# Nanobody variants against an archaeal uL30-like protein

The target was the archaeal large ribosomal subunit protein uL30-like ferredoxin-like fold domain-containing protein.

Target sequence: MILIIRISGMVDVPEKIENALFRLRLRRKYSAVLIEDSPFNEKLLKKIRNYISYGRVSEKMIEKLVTARGEGINSKKIDVKKVLESLGKKKAEELGIKPFFRLHPPRGGIESKKHVGVGKGVLGHNKKIDELLGRML

Starting nanobody, numbered sequentially along the chain: QLQLVESGGGLVQAGGSMRLSCAASGFPSDVPMGWHRQAPGKQRELVAKIIGTLIILDDSVKGRFTISRDNTKNTVYLQMNSLKVEDTAVYYCAALDVGGVFIPTYWGQGTQVTVSS

Predicted structure:
Amino acid sequence: MILIIRISGMVDVPEKIENALFRLRLRRKYSAVLIEDSPFNEKLLKKIRNYISYGRVSEKMIEKLVTARGEGINSKKIDVKKVLESLGKKKAEELGIKPFFRLHPPRGGIESKKHVGVGKGVLGHNKKIDELLGRML
Amino acid sequence: QLQLVESGGGLVQAGGSMRLSCAASGFPSDVPMGWHRQAPGKQRELVAKIIGTLIILDDSVKGRFTISRDNTKNTVYLQMNSLKVEDTAVYYCAALDVGGVFIPTYWGQGTQVTVSS
């Protein structure tokens, strides 16, 4: 699974890019979704890479993500075990969860306009996505 | 039940035109969709993709192919003009199921496009 974290806010995002982020449920700064690692997504991720951090996330970190940031519809509690067992099998409505995550701002800070490998930059393909996610739970 | 149904493929002469359709059943409206193609002995490669108003075209088809969408039918179209023999491939529709926290990619069964010289 690939985790996508929206790093950009709403300011200075091209309209077509914002519309694409919206369709992916990445509608606010520090929202996140899980996407399949498939050829269909490769060019999409590259096209939006200046606005997101993305990478292959471990199963251990997926469990922590759902436990810490999984949100029930109408503030209802979720069954974390059922959600984890049903990933990719049932829709969010059937599980009573929202179809996105809202993350905490990254503890220790980031440089939100810089790419991975430049200072504290995190934009683009991030091989350390597990570490970034851990700072945002 | 989620389903992608391609139609419109077949045999066409070089320089000709063809229109492919992909109907998405069971998906939310306006999901990200697109087309990939696979020629014999090659890997599946991007042709065109539409995500809201964002369109991504492979450089090899720019100026010849157009992707469009009819949201009332949850259907995308690939208009292929000025077809070349190298466009011969199986064309696969794909869509993202954005209804969950995990977003899988669904693929159609593919439709053969054959361009004869």

All structures and binding outcomes described here were predicted by computation, and none was measured in an assay.

## D30L and I51Y

Combining D30L in CDR1 with I51Y in CDR2 lowered predicted affinity relative to the starting baseline. L30 gave up a salt bridge to target R23 and lay against the helical K16, I17 and A20. Y51 kept target L44 but exchanged A20 and R23 for K47. The binder's T53 and L54 also lost contacts, suggesting a disturbed CDR2 fit.

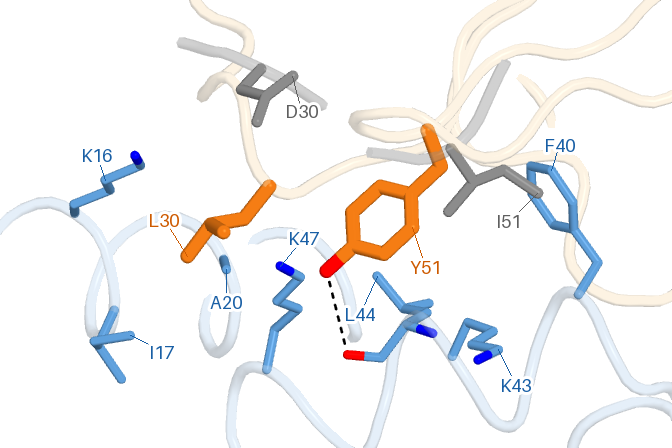
D30L and I51Y near target K16, A20, L44 and K47, with the old binder overlaid on the new pose, old side chains gray, new ones orange and target residues blue. Throughout, dashed lines are the polar contacts of just the one model drawn; only those that persist from model to model count as bonds in the text.

## I51V and F102L

The variant carrying I51V and the CDR3 substitution F102L outperformed the baseline in silico, and both were carried forward. V51 still touched target A20 and L44, though no longer R23. L102 retained target M1, L34, I35, L87 and G88, losing only E36. Smaller aliphatic side chains may fit these largely nonpolar patches more easily, but their contributions were not separated.

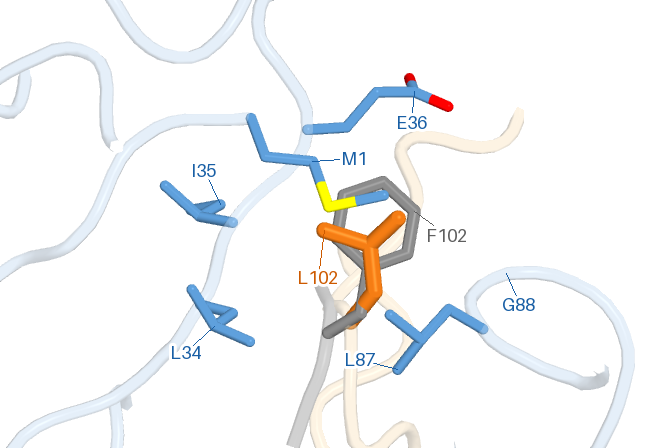
F102L among target M1, L34, I35, E36, L87 and G88.

## K49L and L54E

Predicted affinity held steady with K49L and L54E in CDR2, and neither was kept. L49 stayed against target F40 and L44 but could not make lysine's hydrogen bond to the F40 backbone. E54 lost target I17 and A20 while forming a salt bridge with K47, so gains and losses may have cancelled.

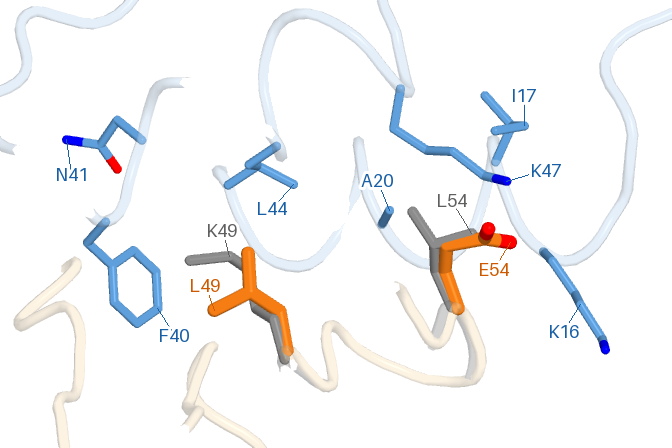
K49L and L54E with target K16, F40, L44 and K47.

## V51I and T105V

Restoring isoleucine through V51I, together with T105V in CDR3, gave a poorer predicted binder. I51 regained target R23. V105 preserved the backbone hydrogen bond to target E36 but, lacking a hydroxyl, lost the bond to S38. Either the added bulk or the lost polarity could have been responsible.

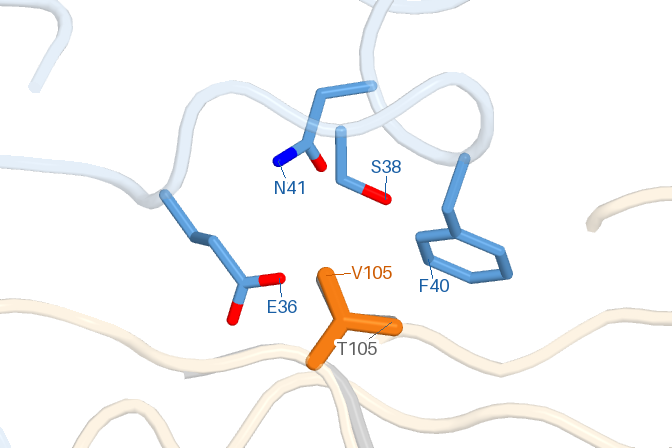
T105V beside target E36, S38, F40 and N41.

## V101M

With V101M in CDR3, predicted affinity fell. Valine had rested on target L87 and A92, whereas the longer methionine kept L87, left A92 and reached I97 and F101. The contacts alone did not explain the decline, although ordering a flexible side chain may carry a cost.

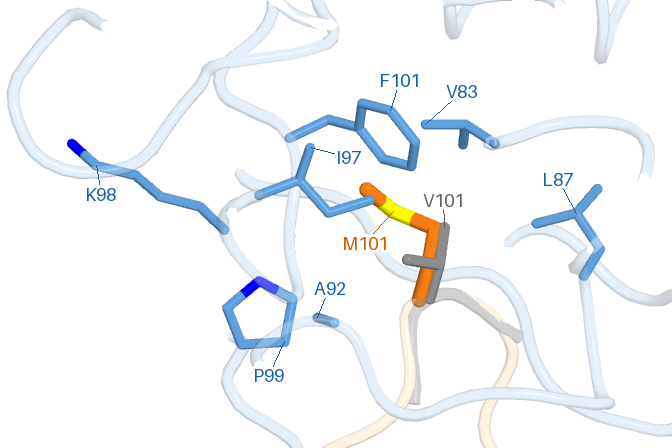
V101M among target L87, A92, I97 and F101.

## G34W and L96N

Pairing G34W in CDR1 with L96N in CDR3 made a far poorer predicted binder. In the baseline, L96 lay against target F40 and G34 just grazed it. The variant could not be placed reliably on the target, so its contacts were unknown. Crowding by tryptophan and the loss of a nonpolar partner for F40 were both plausible causes.

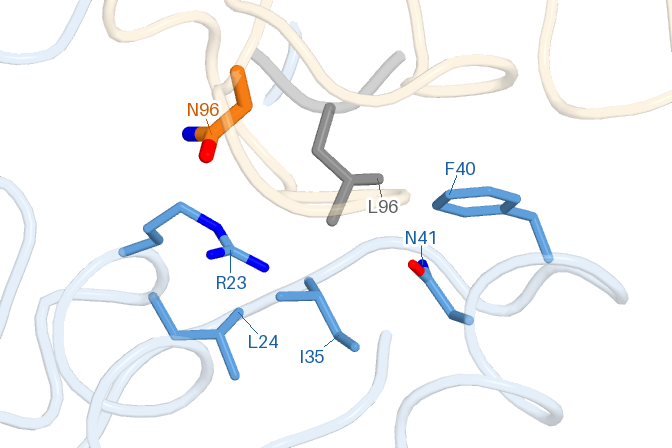
L96N with target L24, I35, F40 and N41.

## G34F

On its own, G34F also underperformed by a wide margin in silico. Phenylalanine made no lasting contact with the target, and the binder's A94 and L96 both lost target F40. A large ring at position 34 probably obstructed the space that F40 occupied.

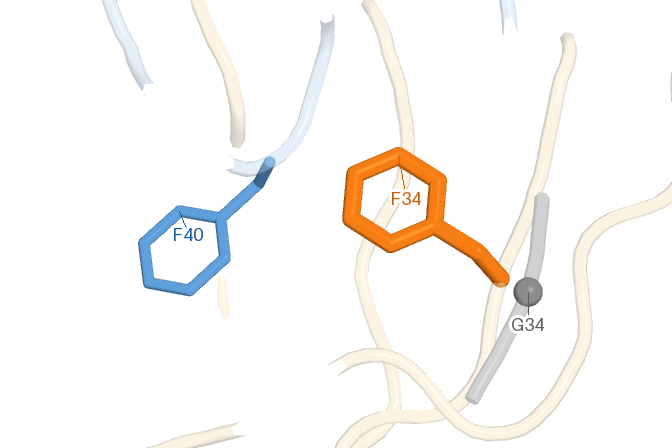
G34F and target F40.

## P32M and G99R

P32M in CDR1 and G99R in CDR3 left predicted binding about level, and the baseline stood. M32 made fuller contact with target R23 and L24 than proline had. R99 kept the backbone hydrogen bond with target A92 and leaned on K91, where repulsion between positive charges may have offset the added packing.

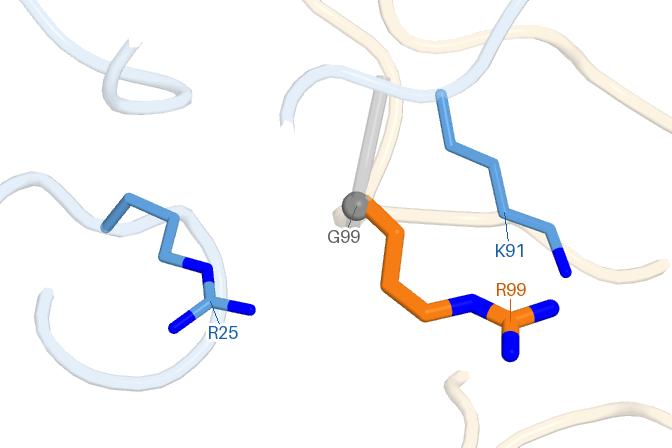
G99R near target R25 and K91.

## V31P

Predicted affinity rose with V31P in CDR1, and this variant became the baseline. Neither valine nor proline touched the target consistently, so contacts did not account for the gain. Proline restricts the backbone and may have favored a loop shape suited to binding.

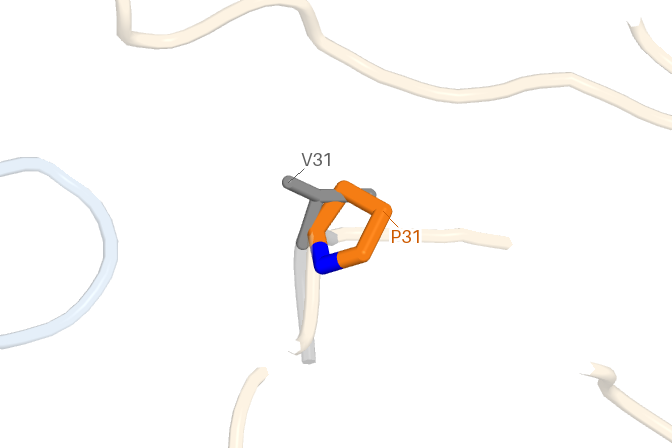
V31P, with no target residue near enough to draw.

## V51W and V98K

Introducing V51W in CDR2 and V98K in CDR3 caused a steep fall in predicted affinity. V51 had sat against target A20 and L44, and the V98 backbone had hydrogen-bonded to R25. No dependable complex emerged for the variant. Tryptophan may have been too large for the site between the helices, or lysine may have been repelled by R25.

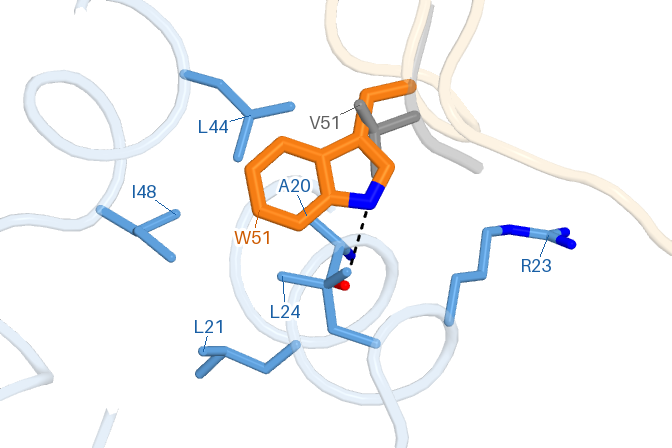
V51W with target A20, R23, L24, L44 and I48.

## D97W

The CDR3 substitution D97W roughly matched the baseline in silico and was not adopted. Aspartate had only skimmed target K91, while tryptophan lay along K90 and K91. The binder's V98 gained packing too, but backbone hydrogen bonds from V98 to target R25 and from G26 to target K91 disappeared, possibly cancelling any benefit.

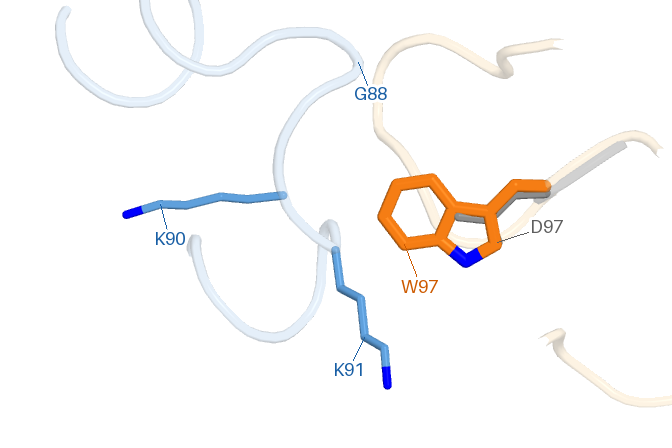
D97W beside target G88, K90 and K91.

## V98E and T105L

Together, V98E and T105L in CDR3 produced a much poorer predicted binder. E98 lost the backbone hydrogen bond to target R25 and formed no salt bridge, despite the nearby R23, R25 and R27. L105 kept target F40 but lost the hydrogen bonds to E36 and S38. Loosening two CDR3 anchors probably mattered, though neither substitution was tested alone.

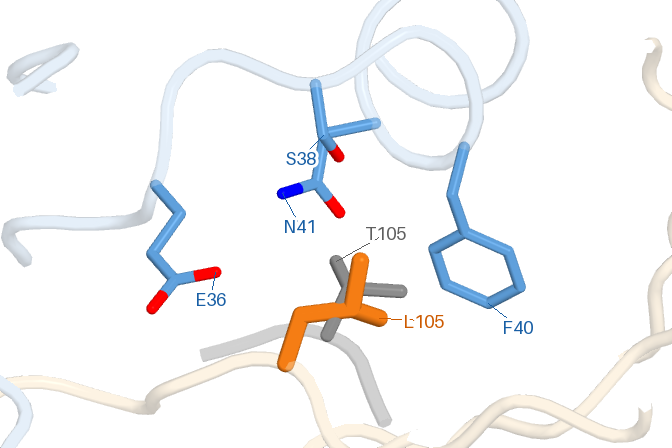
T105L with target E36, S38, F40 and N41.

## D30G

D30G in CDR1 made little difference to predicted affinity, and aspartate was retained. Glycine removed the salt bridge and most of the contact with target R23. That ion pair therefore appeared to contribute little, as is common when charges are exposed to water.

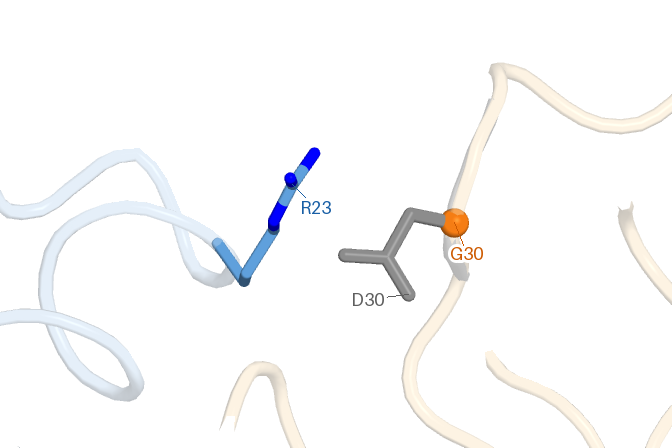
D30G and target R23.

## G99Q and T105W

With G99Q and T105W in CDR3, the variant performed on a par with the baseline in silico and did not replace it. Q99 added contact with target K91 and kept the backbone bond to A92. W105 retained target F40 and the backbone bond to E36, and hydrogen-bonded to N41 instead of S38. Bulk was apparently tolerable here when polar anchoring survived.

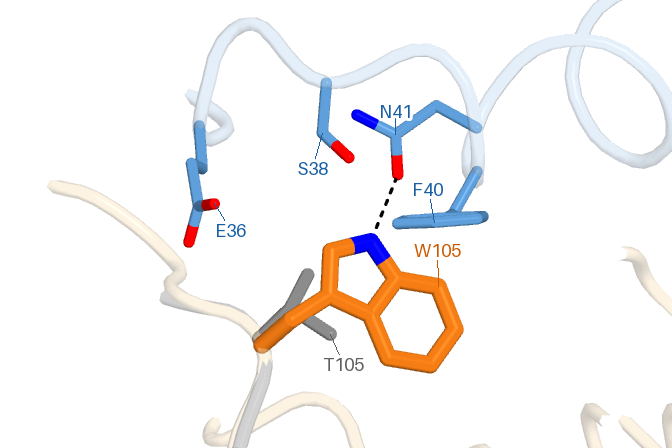
T105W near target E36, S38, F40 and N41.

## T105Q

The single substitution T105Q lowered predicted affinity. Glutamine maintained none of threonine's contacts with target E36, S38 and F40. The nanobody shifted, bringing CDR1 further onto target R23 while framework residues H36 and L46 lost target F40 and K43, respectively. Polarity alone thus seemed insufficient at position 105.

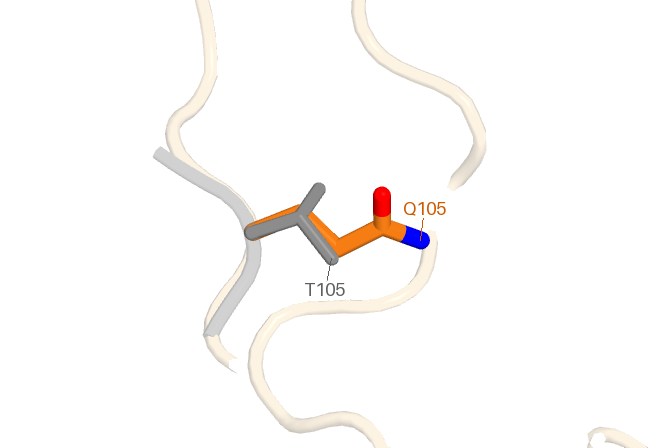
T105Q, with the old binder overlaid on the new pose and no target residue near enough to draw.

## G99S and P104K

G99S and P104K in CDR3 yielded a better predicted binder, which became the baseline. S99 kept the backbone bond with target A92 and added contact with K91. Proline 104 had scarcely reached target E36, whereas lysine met G88 and hydrogen-bonded to its backbone. The binder's V101 also gained target I97 and F101. The pair may have seated CDR3 more closely, but neither could be credited alone.

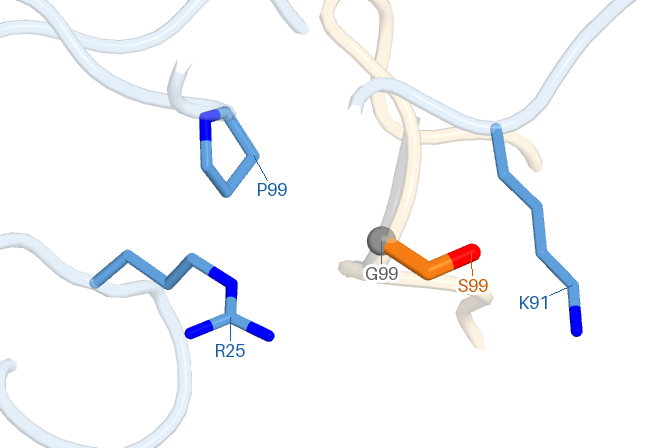
G99S near target R25, K91 and P99.

## G26R and G34D

Predicted affinity was essentially unchanged by G26R and G34D in CDR1, and neither was kept. Like the glycines before them, R26 only brushed target K91 and D34 only brushed F40. Some contacts elsewhere lapsed, including the hydrogen bond from T105 to target S38, suggesting that this bond was dispensable. Position 34 seemed to accept a short side chain more readily than an aromatic one.

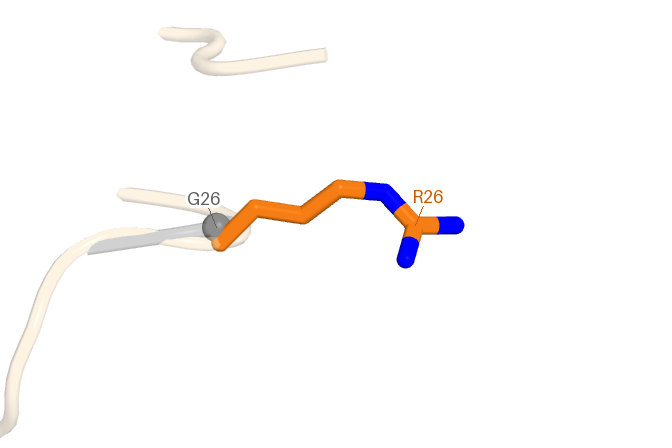
G26R, with no target residue close enough to show.

## The best design and what the target favors

The best design carried V31P, I51V, G99S, F102L and P104K, and far outperformed the starting nanobody in silico, with a confidently modelled interface.

Final sequence: QLQLVESGGGLVQAGGSMRLSCAASGFPSDPPMGWHRQAPGKQRELVAKIVGTLIILDDSVKGRFTISRDNTKNTVYLQMNSLKVEDTAVYYCAALDVSGVLIKTYWGQGTQVTVSS

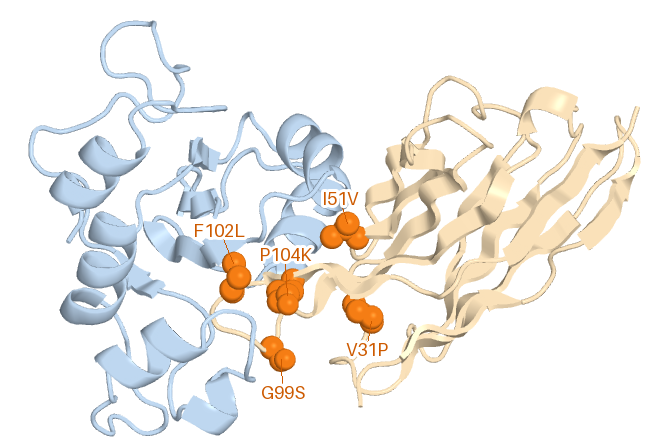
The final complex, with the target pale blue, the binder pale orange and side chains differing from the start as orange spheres.

The predictions favored a binder that surrounded target F40 with H36, K49, A94, L96, T105 and W107. CDR3 supplied backbone hydrogen bonds from position 98 to target R25, from 99 to A92, from 103 to L34 and E36, and from 105 to E36. Aliphatic side chains at 101 to 103 covered the target's nonpolar surface around I35 and L87, while V51, L54 and I56 lay against its helices.

The preferred combination had proline at 31, valine at 51 and 101, leucine at 102, serine at 99 with lysine at 104, and threonine at 105. The predictions argued against aromatic residues at 34, methionine at 101 and glutamine at 105. Aromatics at 51, charges at 98, and valine or leucine at 105 appeared only in poorer double variants, so those warnings were less certain. Extra contact from a larger side chain did not by itself ensure higher predicted affinity.